Design review of an antibody Fv against an archaeal DUF167 domain-containing protein

The target, a DUF167 domain-containing protein from Archaea (residues unprefixed): MILRYQVEVEFHKDYVRVEGDKIFVGLKSRPERGEANMELIKKLAKYFGVSSSQVKIVSGWKSRTKIVEIGSEEEKV

The starting Fv (heavy chain H:, light chain L:, each numbered sequentially): VH: EVQLVESGGGLVQPGGSLRLSCAASGFTFSRAWMNWVRQAPGKGLEWVGQIKTKYNDYTTHYAESVKGRFTISRDDSKNSLYLQMNSLKTEDTAVYYCARNLLGPRNLIDYWGQGTTVTVSS VL: DIVMTQTPLSLSVTPGQPASISCKSSQSLLLLFGSNYLNWVLQKPGQSPQRLIYEASKRYSGVPDRFSGSGSGTDFTLKISRVEAEDVGVYYCMQSKFPVTFGQGTKLEIK

All structures and outcomes described here were computed predictions, not measurements.

Carrying H:R106S/L:L31H/L:F33K, the first mutant was predicted to bind more weakly than the starting design, which remained the baseline. Originally, H:R106 lay against target L3, and L:L31 against G20 and D21. L:F33, in CDR-L1, nestled among R4, Y5, Q6, D21 and I67, with a backbone hydrogen bond to D21. The mutant could not be placed reliably, and the cost could not be assigned to any one edit.

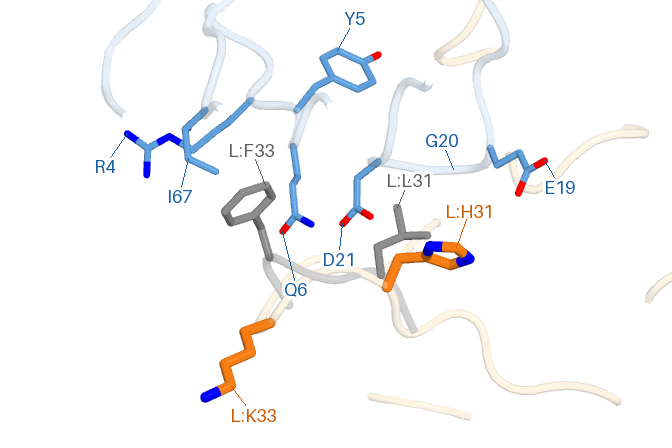
L:F33K and L:L31H near target R4, Y5, Q6, G20, D21 and I67, with old side chains gray, new ones orange and target residues blue. The close-ups each come from a single predicted structure, whose polar contacts are dashed; the discussion ignores those that don't recur across predictions.

When the binder took on H:R31K/L:L32I/L:F33T, the result was a large loss of predicted binding. H:R31 had only grazed G49, while L:L32 had touched Q6 and bonded through its backbone to D21. No dependable pose emerged. Replacing the broad ring of L:F33 with a small threonine was a plausible cause, though it was not isolated.

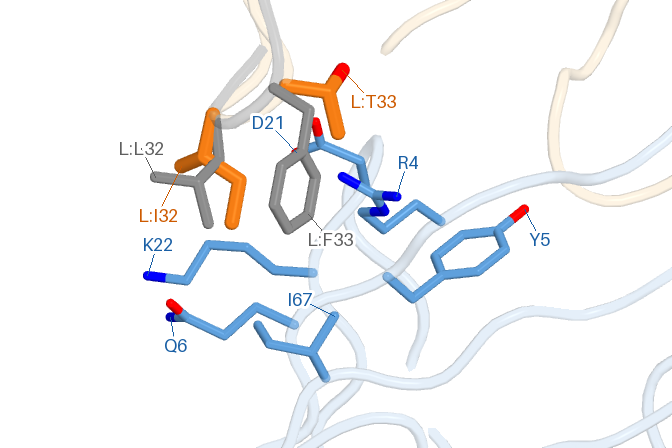
L:F33T and L:L32I, laid onto the baseline pose, near target R4, Y5, Q6, D21, K22 and I67.

With L:F33R made alone, predicted binding fell sharply, again leaving the pose uncertain. This time the loss belonged to one position. The patch around Y5 and I67 probably suited a flat, hydrophobic ring better than a flexible, charged side chain, especially with the target's own positive R4 nearby.

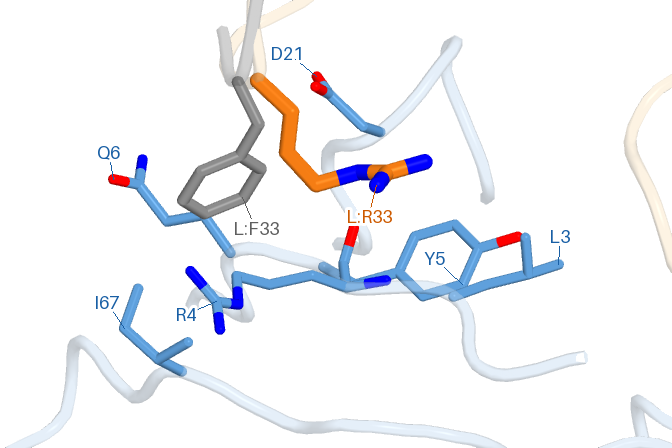
L:F33R, laid onto the baseline pose, near target R4, Y5, Q6, D21 and I67.

Carrying H:N56V, the binder formed a stronger predicted interaction than the baseline. In CDR-H2, asparagine had hydrogen-bonded to the backbone of the helical target residue Y47. Valine rested against Y47 instead, and H:R106 gained contact with Y5. Nonpolar packing apparently served better here than a hydrogen bond that had to compete with water. This mutant became the baseline.

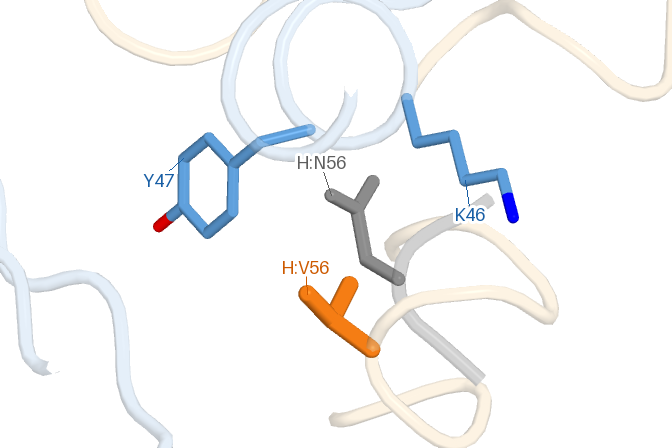
H:N56V beside target K46 and Y47.

Taking on H:L103I brought a loss of predicted binding. This CDR-H3 residue touched M1 and L3 both before and after, but the pose moved. H:P105 left V18, and H:R106 lost its packing and hydrogen bond with Y5, while L:Y60 reached V77. Isoleucine branches closer to the backbone than leucine and may have reseated the loop unfavorably in this background. The baseline was unchanged.

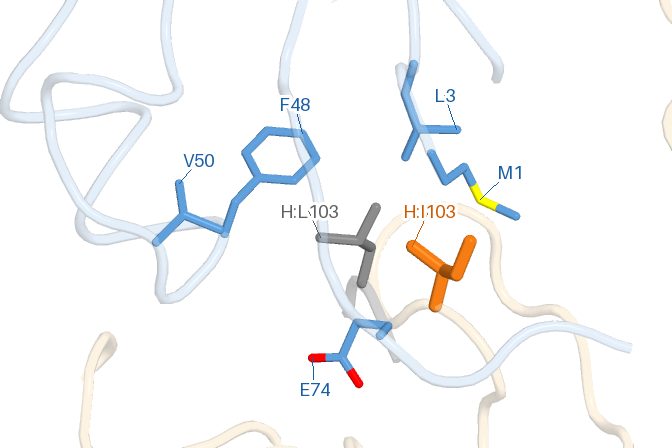
H:L103I near target M1, L3, F48, V50 and E74.

With L:F98M, predicted binding stayed about where it was. Neither phenylalanine nor methionine at this CDR-L3 position kept a contact with the target, which probably explained the indifference. The edit was not kept.

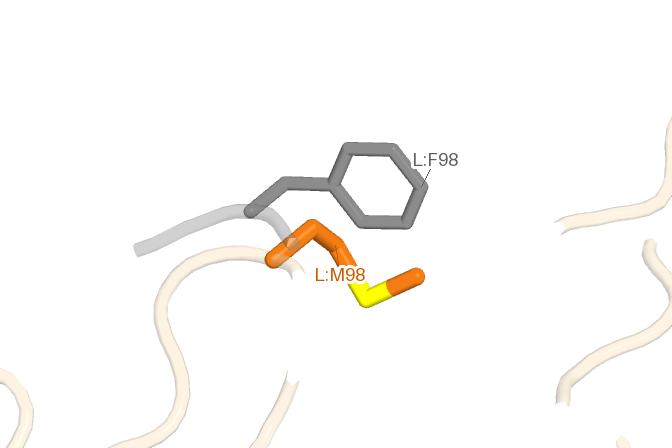
L:F98M, with no target residue near enough to draw.

Carrying L:S96G, the binder roughly matched the baseline in predicted binding. This CDR-L3 position also made no lasting target contact in either form, so removing the serine side chain took nothing obvious from the interface. Serine stayed.

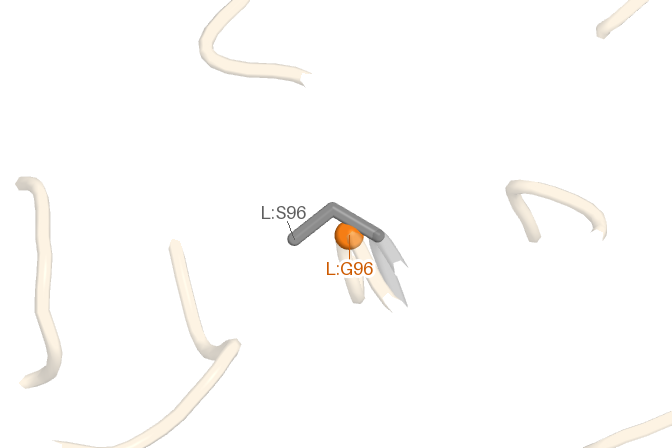
L:S96G, with no target residue near enough to draw.

When the binder took on H:L103I/H:N107I/H:D110A, the result was an improvement in predicted binding. Within CDR-H3, H:L103 had touched M1 and L3, whereas H:I103 met L3, F48 and S72. H:N107 had lacked a stable partner, but H:I107 now covered M1 and L3. Position H:110 engaged the target in neither form. Elsewhere, H:W33 gained a hydrogen bond to the Y47 backbone, and H:L108 lost contact with M1.

Since H:L103I had hurt on its own, its companions evidently mattered. One reading was that H:I107 took over M1 while H:I103 settled toward F48, covering more hydrophobic surface, although removing the charge of H:D110 could also have contributed. All three edits entered the baseline.

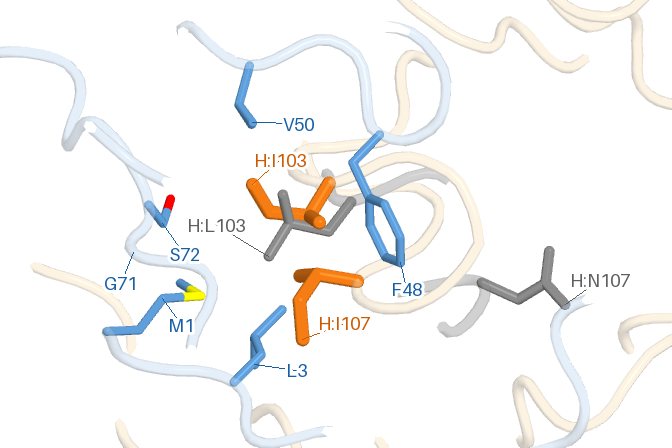
H:L103I and H:N107I near target M1, L3, F48 and S72.

When L:F98M was made in this new baseline, predicted binding again stayed about level. Neither side chain held on to the target, so the heavy-chain edits had apparently given this position no new role. Phenylalanine was retained.

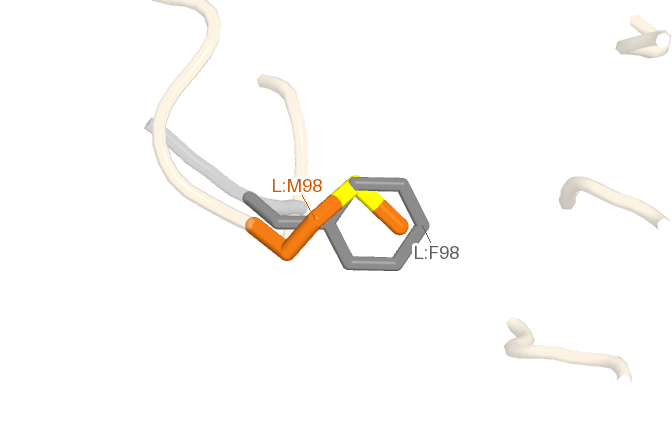
L:F98M, with no target residue within drawing range.

Carrying H:K52M/H:P105M/L:E55W, the binder formed a weaker predicted interaction than the baseline. H:M52 leaned on Y47, which lysine had only brushed, and L:W55 met M1 and L3, where glutamate had skimmed L3. However, H:M105 exchanged proline's contacts with V18, Y47 and F48 for M1, L3 and S72, and the pose changed. H:I103 lost L3 and F48, and H:W33 lost its bond to Y47. New hydrogen bonds from H:I103 to S72 and from H:R106 to V18 apparently did not make up for the displaced packing. The mutant was dropped.

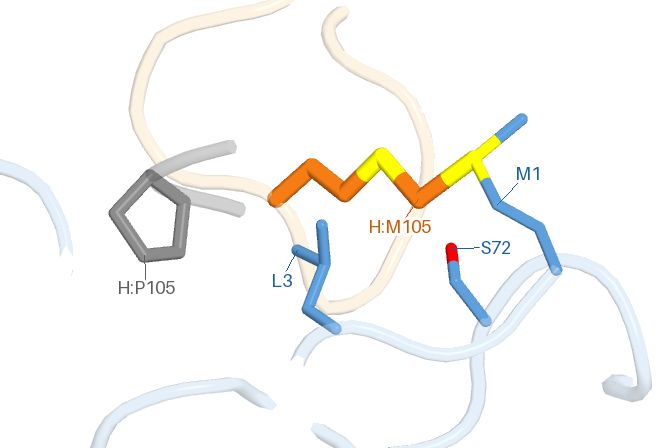
H:P105M near target M1, L3 and S72, with the old binder laid onto the new pose.

Taking on H:P105I/H:Y111N/L:S61H led to a large loss of predicted binding. H:I105 kept V18 but not Y47 or F48. Position H:111 had no persistent contact either way, and L:61 traded a faint touch on E74 for faint touches on K76 and V77. H:I107 came off M1 and L3, and H:R106 bonded to the R4 backbone instead of Y5. H:R100 gained a salt bridge with E74, and H:L108 reached M1. Both mutants replacing proline lost its helix contacts, suggesting that its rigid ring helped position CDR-H3, though neither tested it alone. Nothing was kept.

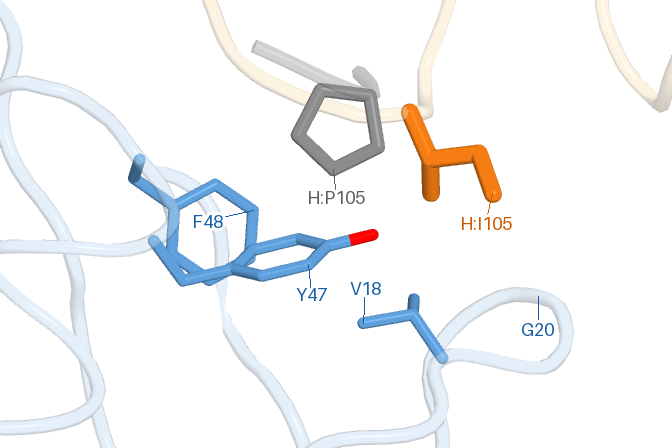
H:P105I near target V18, G20, Y47 and F48.

With H:R100S/H:L102N/H:Y111V, predicted binding dropped steeply. H:L102 had rested on M1, whereas the polar asparagine only brushed S72. The other two CDR-H3 positions had no firm target contact before or after. H:W33 and H:R106 lost their hydrogen bonds to Y47 and Y5 respectively, although H:R106 found the R4 backbone and H:I103 gained M1. Lost hydrophobic cover or weakened support for the loop could have been responsible. The baseline stood.

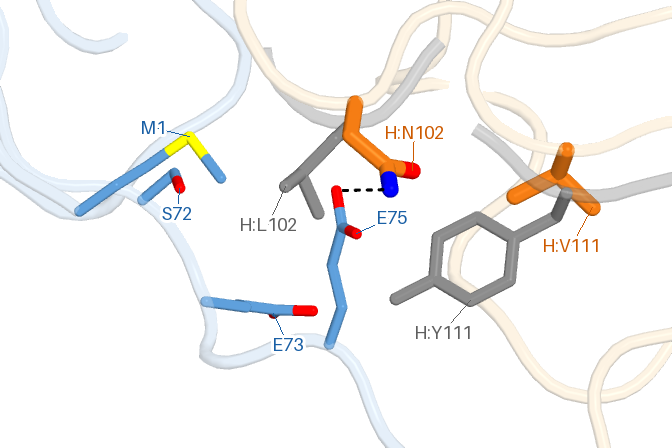
H:L102N and H:Y111V near target M1, S72, E73 and E75.

Carrying H:I109F/L:L32I/L:Y37L, the binder was predicted to bind more strongly than the baseline. In CDR-L1, L:I32 kept the backbone bond to D21 and the contact with K22, but lay against D21 in place of Q6. L:L37 gave up tyrosine's packing and hydrogen bond with G20, and H:109 engaged the target in neither form. Elsewhere, H:E1 met V77, H:V2 formed a backbone-to-backbone hydrogen bond with K76, and H:I103 added M1. The local contacts did not clearly explain the gain, which may have been indirect. All three edits were carried forward.

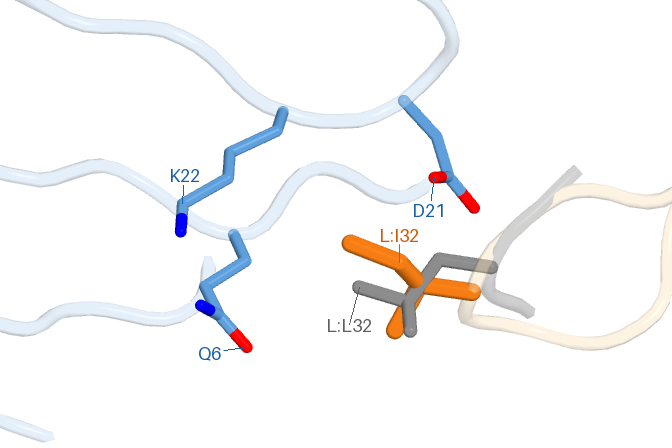
L:L32I beside target Q6, D21 and K22.

When the binder took on H:I103L/H:I107G/L:I32L, the result was a large loss of predicted binding. Restoring leucine at H:103 kept M1, L3 and S72 but lost F48, and glycine at H:107 had no side chain to cover M1 and L3. L:L32 returned to Q6, keeping its bond to D21. The contacts of H:E1 with V77 and H:V2 with K76 disappeared, as did the H:W33 bond to Y47. Thinner hydrophobic packing by CDR-H3 was a likely contributor, and the mutant was set aside.

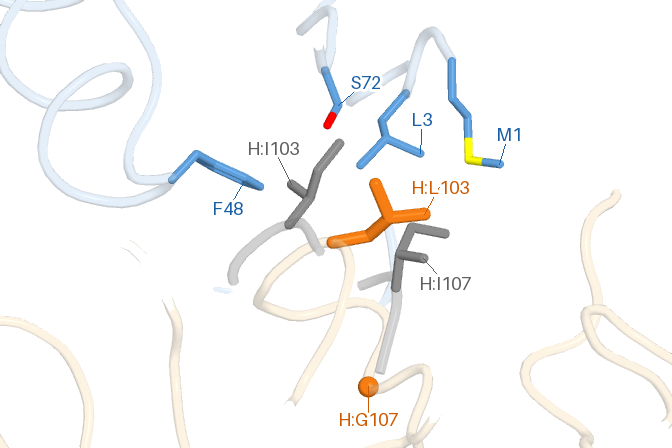
H:I103L and H:I107G near target M1, L3, F48 and S72.

With H:V56F/H:I103E/L:L31Y, predicted binding fell far below the baseline. H:V56 had touched Y47, L:L31 had touched G20 and D21, and H:I103 had sat among M1, L3, F48 and S72. The mutant yielded no trustworthy pose and was not kept. Burying glutamate in that largely hydrophobic site was probably costly, but the two bulkier rings might also have fitted poorly.

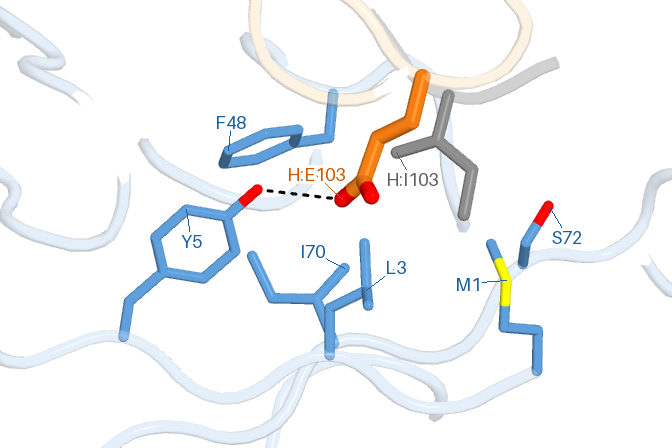
H:I103E near target M1, L3, Y5, F48, I70 and S72.

Carrying L:Y54L, the binder approximately matched the baseline in predicted binding. This framework tyrosine had lain against M1, which leucine scarcely reached. H:E1 and H:V2 also lost their contacts with the stretch from E75 to V77, suggesting that these peripheral interactions counted for little. Tyrosine was retained.

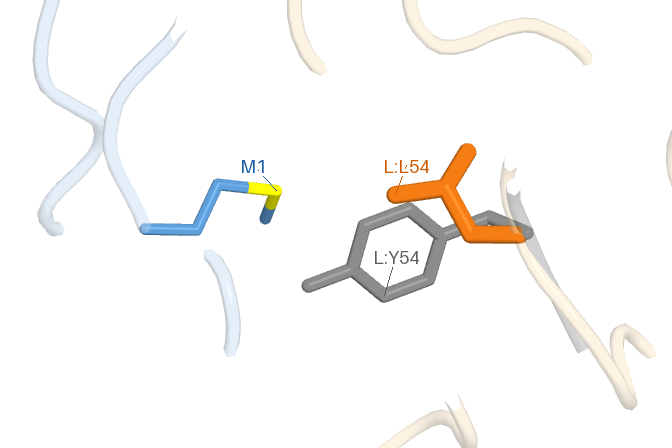
L:Y54L beside target M1.

The best design overall carried H:N56V/H:L103I/H:N107I/H:I109F/H:D110A/L:L32I/L:Y37L. It was predicted to bind far better than the start, and its interface was modelled with confidence.

Its sequence: VH: EVQLVESGGGLVQPGGSLRLSCAASGFTFSRAWMNWVRQAPGKGLEWVGQIKTKYVDYTTHYAESVKGRFTISRDDSKNSLYLQMNSLKTEDTAVYYCARNLIGPRILFAYWGQGTTVTVSS VL: DIVMTQTPLSLSVTPGQPASISCKSSQSLLLIFGSNLLNWVLQKPGQSPQRLIYEASKRYSGVPDRFSGSGSGTDFTLKISRVEAEDVGVYYCMQSKFPVTFGQGTKLEIK

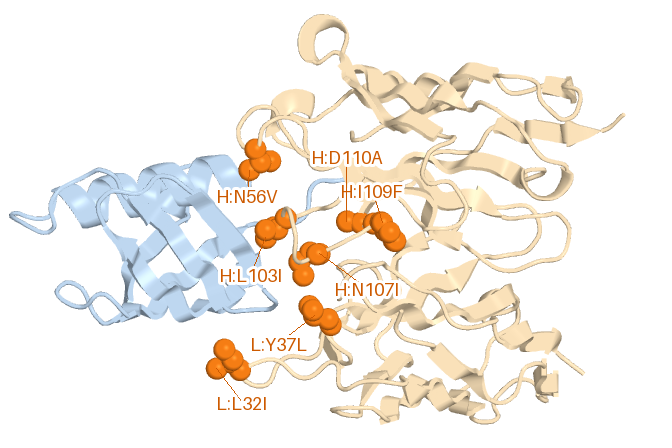
The whole final complex, with the target pale blue, the binder pale orange and side chains that differ from the start as orange spheres.

The predictions favored a hydrophobic CDR-H3 over target M1, L3 and F48, with isoleucines at H:103 and H:107 together, leucine at H:102, proline at H:105 against Y47 and F48, and H:R106 hydrogen-bonded to Y5. At Y47, they preferred a compact nonpolar valine to asparagine at H:56, alongside H:W33. In CDR-L1, they favored the aromatic L:F33 against R4 to Q6 and I67, with aliphatic side chains at L:31 and L:32 and backbone hydrogen bonds to D21.

The clearest thing to avoid was a positive charge at L:33. Replacing H:P105, putting polar or charged residues at H:102 or H:103, and stripping H:107 to glycine were also disfavored, though only in combined edits. The CDR-L3 edits offered no predicted gain, and H:L103I was best treated as part of a set, since alone it weakened predicted binding.